Side-chain substitutions in a minibinder against a Kribbella cupin domain-containing protein

The starting design is a 70-residue minibinder that meets its target, a cupin domain-containing protein from Kribbella, with two helices and two strands.

Target sequence: MTNEPIDLRAVLATFDDLWNPRIAARINDYDIRVTHVKGSYIWHVHDSTDELFLTLDGDFNIAVRDPDERVISLPAGSLFVVPKGIYHRPFSDGGAQILVMDPANTPTTGDTHDPLPDHIQTHTGIEL

Starting binder sequence: SREEREEEERVARELERLAREIVELKDRGDEEGAARVQAEYQRILEEHNVNALVYLRDGELRVLARKRRR

This is the structural model for those sequences.
Amino acid sequence: MTNEPIDLRAVLATFDDLWNPRIAARINDYDIRVTHVKGSYIWHVHDSTDELFLTLDGDFNIAVRDPDERVISLPAGSLFVVPKGIYHRPFSDGGAQILVMDPANTPTTGDTHDPLPDHIQTHTGIEL
Amino acid sequence: SREEREEEERVARELERLAREIVELKDRGDEEGAARVQAEYQRILEEHNVNALVYLRDGELRVLARKRRR
Repeated sequence: MTNEPIDLRAVLATFDDLWNPRIAARINDYDIRVTHVKGSYIWHVHDSTDELFLTLDGDFNIAVRDPDERVISLPAGSLFVVPKGIYHRPFSDGGAQILVMDPANTPTTGDTHDPLPDHIQTHTGIEL
Repeated sequence: SREEREEEERVARELERLAREIVELKDRGDEEGAARVQAEYQRILEEHNVNALVYLRDGELRVLARKRRR
């Protein structure tokens, strides 16, 4: 890893696939991941870890079940921490660029999740 | 190895040029042009089996390229 500022906009400019976060930086035992999103992700949960979402650009939302379903609107520049054990489904009708912070090796699809559609594969972040 | 490091450096300079071009094209609203250069960027990553990190040094975009392991 370099000890220089990371240009997240430039990183995100180098790829266009959706829901496939790249690991832009690491801090302690956490990954800072960035990705393009559009449409709906799957319902999933992380049993033992909180998950931070920050909207860098665009229209981003998180549906949560806590215990009833509600939608968290996350405009650009805002962040939300999904507590461990809370089922959630990120989505963006118009498209967005987001930052996600998780412990290293956290699966993108969580510990429990809906059946994976063909375009979503489980991984622990794509190294840059 | 020295040969591997030299390849990484050559690839990094090319990716750096492409990354700057992608950002410039996007800034001008030329999304089709940006997509073509982005595809070339991604092709080079695969051809050379490297990961690439885009960072800032003295206000300029730079790229660090490293051979993928495992």

All structures and all gains or losses in binding described here are computed predictions, and none has been checked by experiment.

The binder's first strand lies along the target's N-terminal loop, with backbone hydrogen bonds from V54 to target D7 and from L56 to target P5. Its helices rest against a short target helix, R9 to T14, and the loop that follows. Binder D27 and R57 form salt bridges with target R9 and E4, respectively. Each step alters the best design so far, and every substitution is in the binder.

1. Q38F replaces a glutamine in the second helix that hydrogen-bonds to the backbone of target A13 and F15 and lies against T14, F15 and D16. The variant comes out far behind in the prediction and is dropped. It cannot be placed on the target with confidence, so there are no new contacts to interpret. A rigid aromatic ring may be too bulky this close to the target backbone.

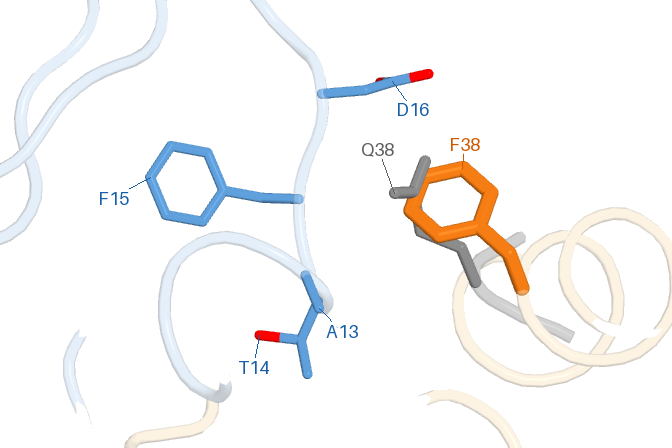
Q38F beside target A13, T14, F15 and D16, with the old side chain in gray, the new one in orange and target residues in blue. The close-ups each come from a single predicted structure, whose polar contacts are dashed; the text follows the consensus of the predictions, so the two can differ.

2. L53A and L61I are made together. L53, in the first strand, touches target T2, I6 and L128, while L61, in the second, touches target D7 and A10. The prediction is about level, and the starting design stays. A53 has no stable contact and I61 keeps only target A10, but binder A52 gains a backbone hydrogen bond to target L128 and binder L64 reaches target T2. These gains may offset the losses.

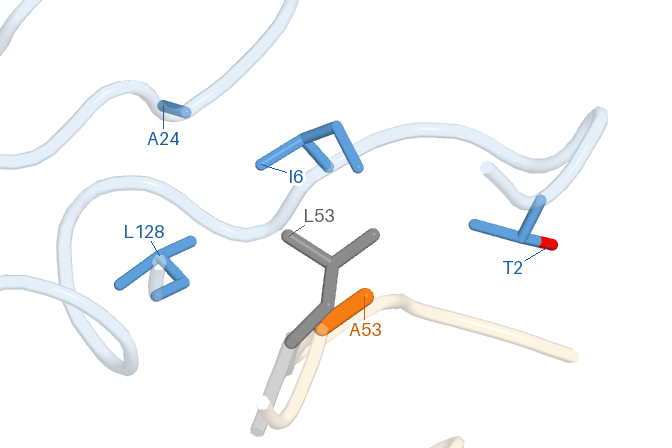
L53A with target T2, I6, A24 and L128.

3. D27L puts leucine in place of the first-helix aspartate that pairs with target R9. This design comes out behind in the prediction and is set aside. L27 finds no lasting partner on the target, which suggests that a carboxylate suits the neighborhood of that arginine better than a hydrocarbon does.

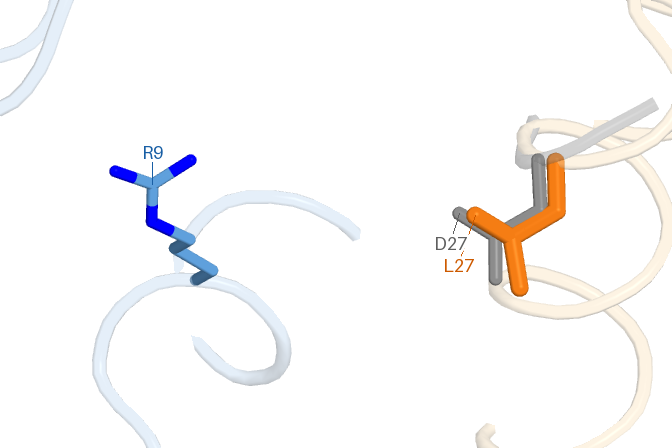
D27L with target R9.

4. Q38I is combined with L56R. Q38 hydrogen-bonds to the backbone of target A13 and F15, and L56 rests against target D7 while its backbone pairs with P5. The pair comes out ahead in the prediction, and both substitutions are carried forward. I38 gives up the hydrogen bonds but lies against target T14 and F15. R56 keeps the backbone pairing and adds a salt bridge to target D7. Compact packing and charge complementarity are both plausible contributors, and this step cannot separate them.

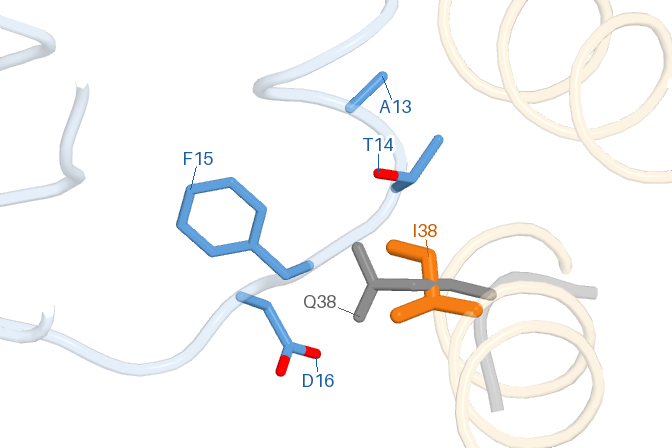
Q38I with target A13, T14, F15 and D16.

5. A19G removes a first-helix methyl group that only grazes target T14. The prediction puts the variant behind, so alanine stays. G19 makes no consistent contact, binder L61 loses target D7, and binder I38 gains target D16. These shifts explain little, and the cost may instead lie in glycine's tendency to destabilize helices.

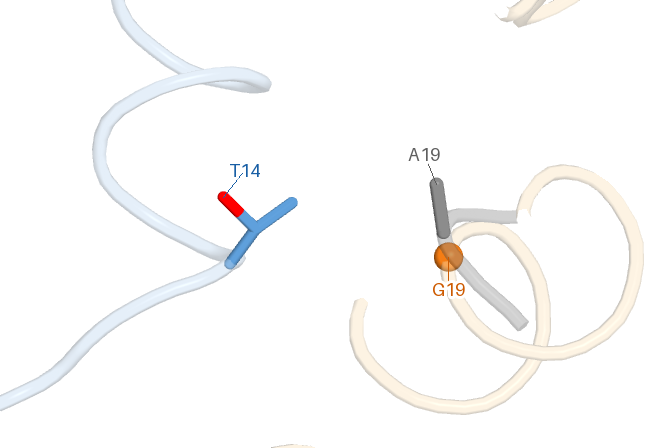
A19G with target T14.

6. A52H alters a first-strand residue whose backbone, in the best design so far, hydrogen-bonds to target L128. It comes out behind in the prediction and is not kept. The histidine touches target T14 and L128, but the backbone bond disappears, as does the contact between binder K26 and target A13. Making room for the ring probably shifts the binder.

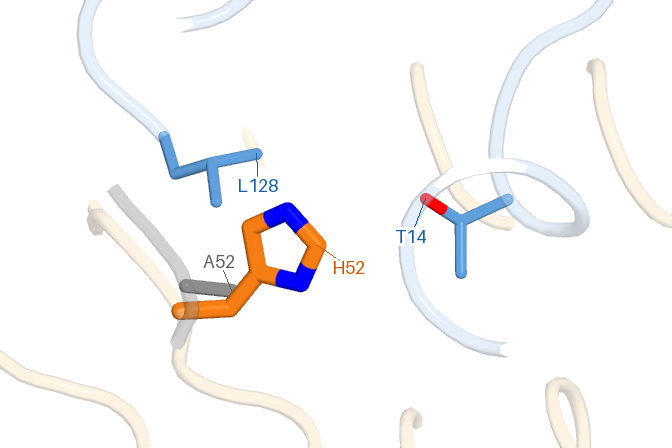
A52H with target T14 and L128.

7. R57A shortens the first-strand arginine that lies against target E4 and forms a salt bridge with it. Predicted binding is essentially unchanged, and R57 is retained. Alanine still touches E4 without pairing with its charge. The salt bridge seems to contribute little, as is common when water competes for charged groups.

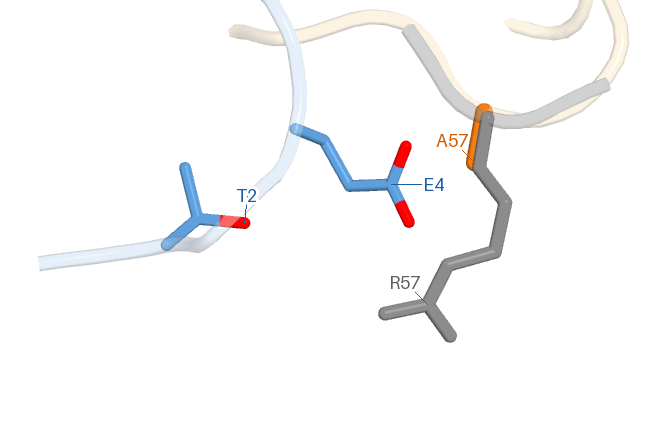
R57A with target T2 and E4.

8. V54I and R56W enlarge two first-strand residues. The side chain of V54 touches target A10 and V11, and that of R56 pairs with target D7. Together they come out far behind in the prediction and are discarded. The backbone bonds survive and I54 also reaches target T14, but W56 leans on target P5 and leaves D7. Binder L61 also loses D7, and binder I38 loses target F15. The missing salt bridge is a likely cause, though crowding at position 54 may share the blame.

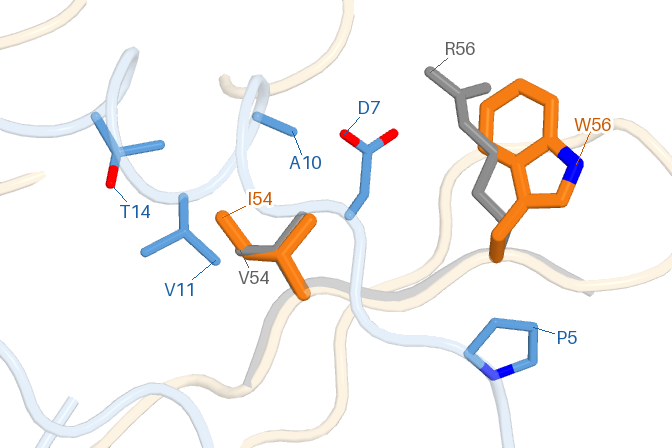
V54I and R56W with target P5, D7, A10, V11 and T14.

9. L53I exchanges a leucine, which now touches only target I6, for its isomer. The result comes out ahead in the prediction and becomes the best design so far. I53 reaches target A24 and L128 as well as I6. Elsewhere, binder I38 gains target D16 and binder N51 loses target E127. Isoleucine's β-branched shape favors strands and may fit this nonpolar patch better. Since alanine is tolerated alongside L61I in step 2, leucine may have been making poor use of the site.

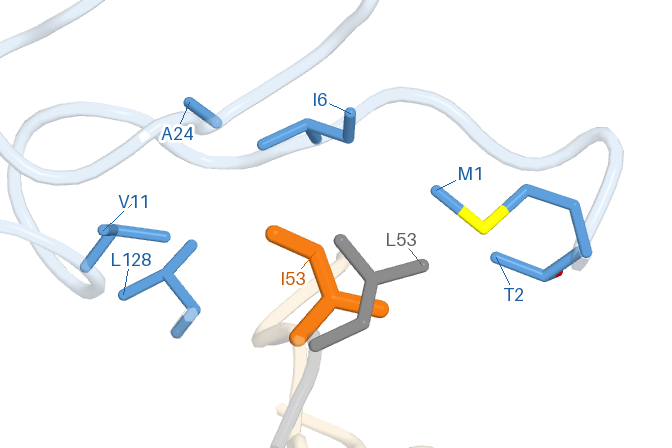
L53I with target M1, T2, I6, V11, A24 and L128.

10. L61R puts a positive charge where leucine touches target D7 and A10. In the prediction it comes out far ahead, and it is carried forward. R61 joins binder R56 in pairing with target D7, despite lying near the like charge of target R9. Binder V23, D27 and N51 recover their contacts with target A10, R9 and E127, respectively, while binder A52 loses its backbone bond. The new salt bridge, perhaps helped by better seating of the first helix, appears to outweigh any repulsion.

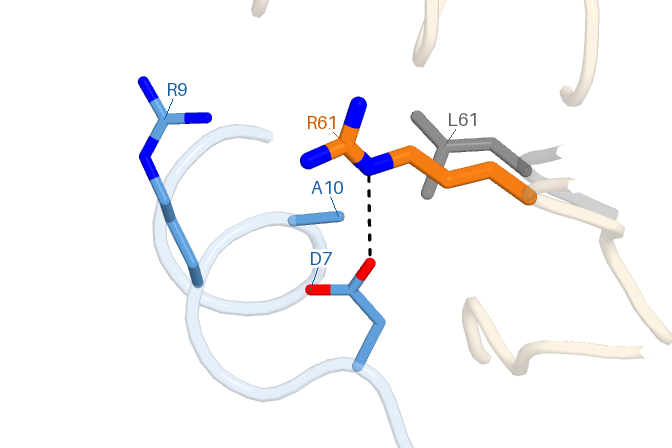
L61R with target D7, R9 and A10.

11. R56E reverses the charge of the first-strand arginine that lies against target D7 and pairs with it. This leaves the design far behind in the prediction, and arginine stays. E56 holds only the backbone bond to target P5, and binder V23 loses target A10. Attraction to D7 has probably become repulsion. As a lone substitution, this is the clearest evidence that the side chain at position 56 matters.

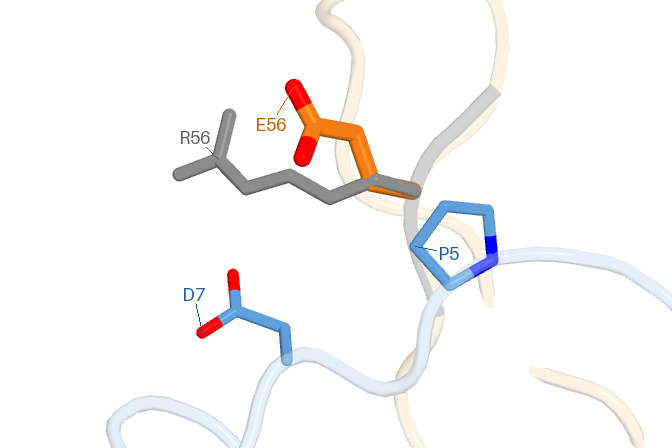
R56E with target P5 and D7.

12. L64V shortens a second-strand residue that touches target T2. The two designs come out about even in the prediction, so leucine remains. V64 touches target M1 and T2, and binder I53 gains target V11. Target R9 loses its salt bridge to binder D27 but also its proximity to binder R61, so these small changes may cancel.

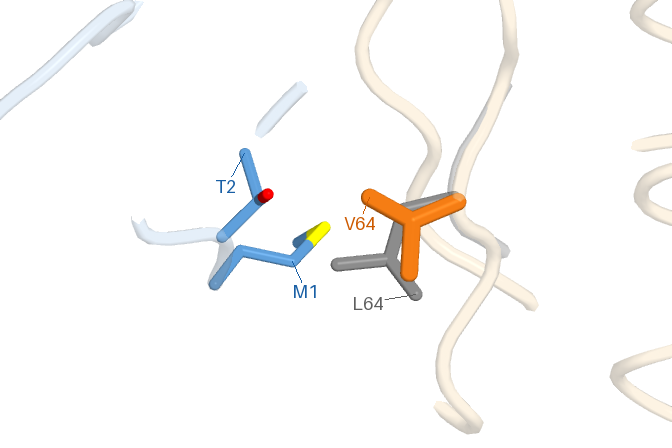
L64V with target M1 and T2.

13. V23S and V54A shrink two valines, the first touching target A10 and the second target A10 and V11. The variant comes out far behind in the prediction and is dropped. A54 keeps its contacts, but S23 has no steady partner. Binder I22 and K26 lose target A13, and binder D27 loses target R9. The first helix seems to pull away when nonpolar bulk is removed, although neither substitution can be singled out.

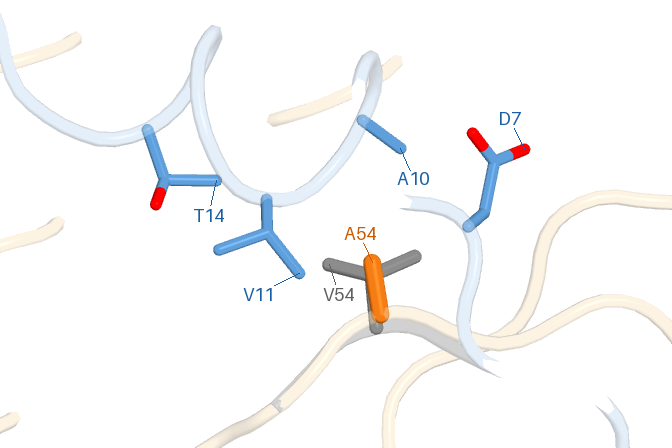
V54A with target D7, A10, V11 and T14.

14. I22M and K26M replace two first-helix residues that rest on target A13. The prediction places the pair far behind, and neither is kept. Both methionines still touch A13, M22 adds target T14, and binder N51 loses target E127. The contacts do not account for so large a decline.

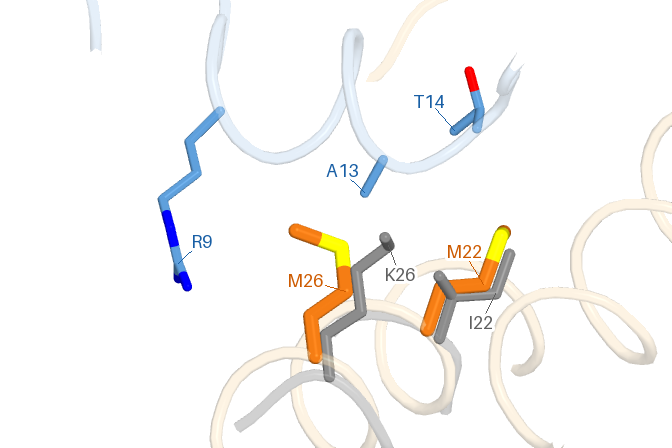
I22M and K26M with target R9, A13 and T14.

15. I38N puts a small amide where isoleucine lies against target T14, F15 and D16. It comes out behind in the prediction, so isoleucine stays. N38 hydrogen-bonds to the backbone of target A13 and T14 but packs against T14 alone. Buried polar groups must shed water, and the new bonds may not repay that cost and the lost packing. With step 1, this suggests a preference for a nonpolar side chain of moderate size.

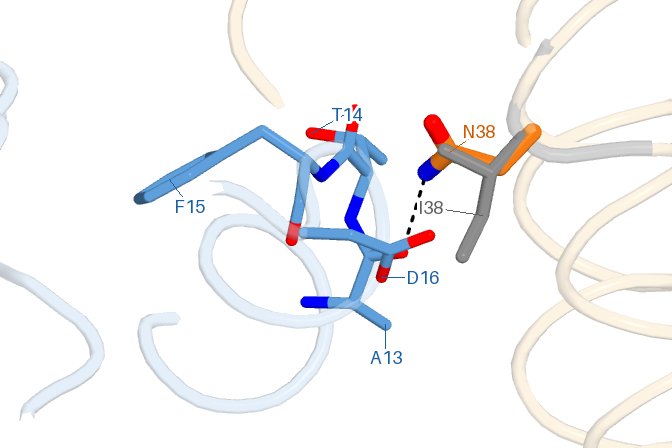
I38N with target A13, T14, F15 and D16.

16. V54L and R56L replace the valine that touches target A10 and V11 and the first-strand arginine paired with target D7. The combination comes out far behind in the prediction and is discarded. Both leucines keep the backbone bonds and local packing, but the salt bridge is gone. Binder V23, N51 and I53 also lose target A10, E127 and I6, respectively. As in step 8, the lost charge is a likely cause that cannot be separated from added bulk at position 54.

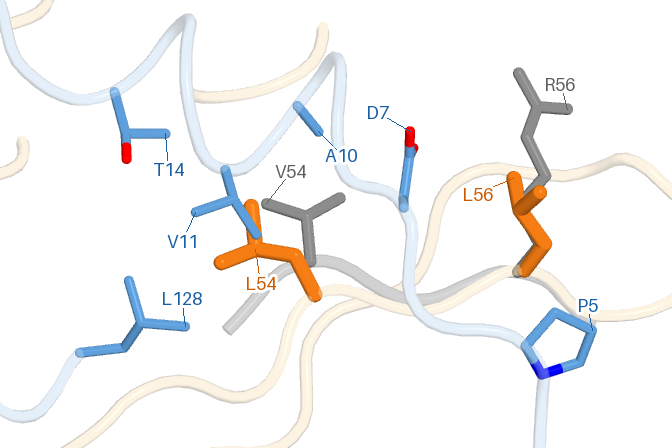
V54L and R56L with target P5, D7, A10, V11, T14 and L128.

The best design overall is the one from step 10, carrying Q38I, L53I, L56R and L61R. It comes out far ahead of the starting design in the prediction, and its interface is modelled with confidence.

Final binder sequence: SREEREEEERVARELERLAREIVELKDRGDEEGAARVIAEYQRILEEHNVNAIVYRRDGERRVLARKRRR

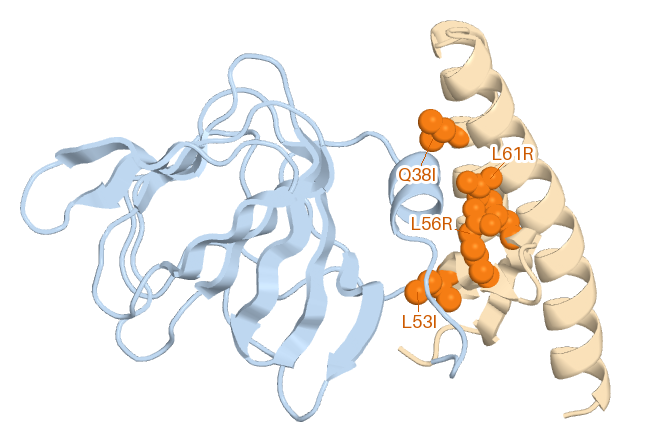
The final complex, with the target in pale blue, the binder in pale orange and the side chains that differ from the start as orange spheres.

Against this target, the predictions favor a binder strand that pairs through the backbone of positions 54 and 56 with target D7 and P5, together with arginines at 56 and 61 to meet the charge of D7. They favor isoleucine at binder position 53, against target I6, A24 and L128, and at 38, against target T14 to D16. They also support keeping binder D27 near target R9 and alanine at 19 and 52. Binder I22, V23, K26 and V54 are best left in place along the target helix, although that evidence comes only from paired substitutions. Binder positions 57 and 64 appear more forgiving. The changes to avoid, by these predictions, are an acidic residue at 56, phenylalanine or asparagine at 38, histidine at 52, glycine at 19, and a larger residue at 54 combined with loss of the charge at 56.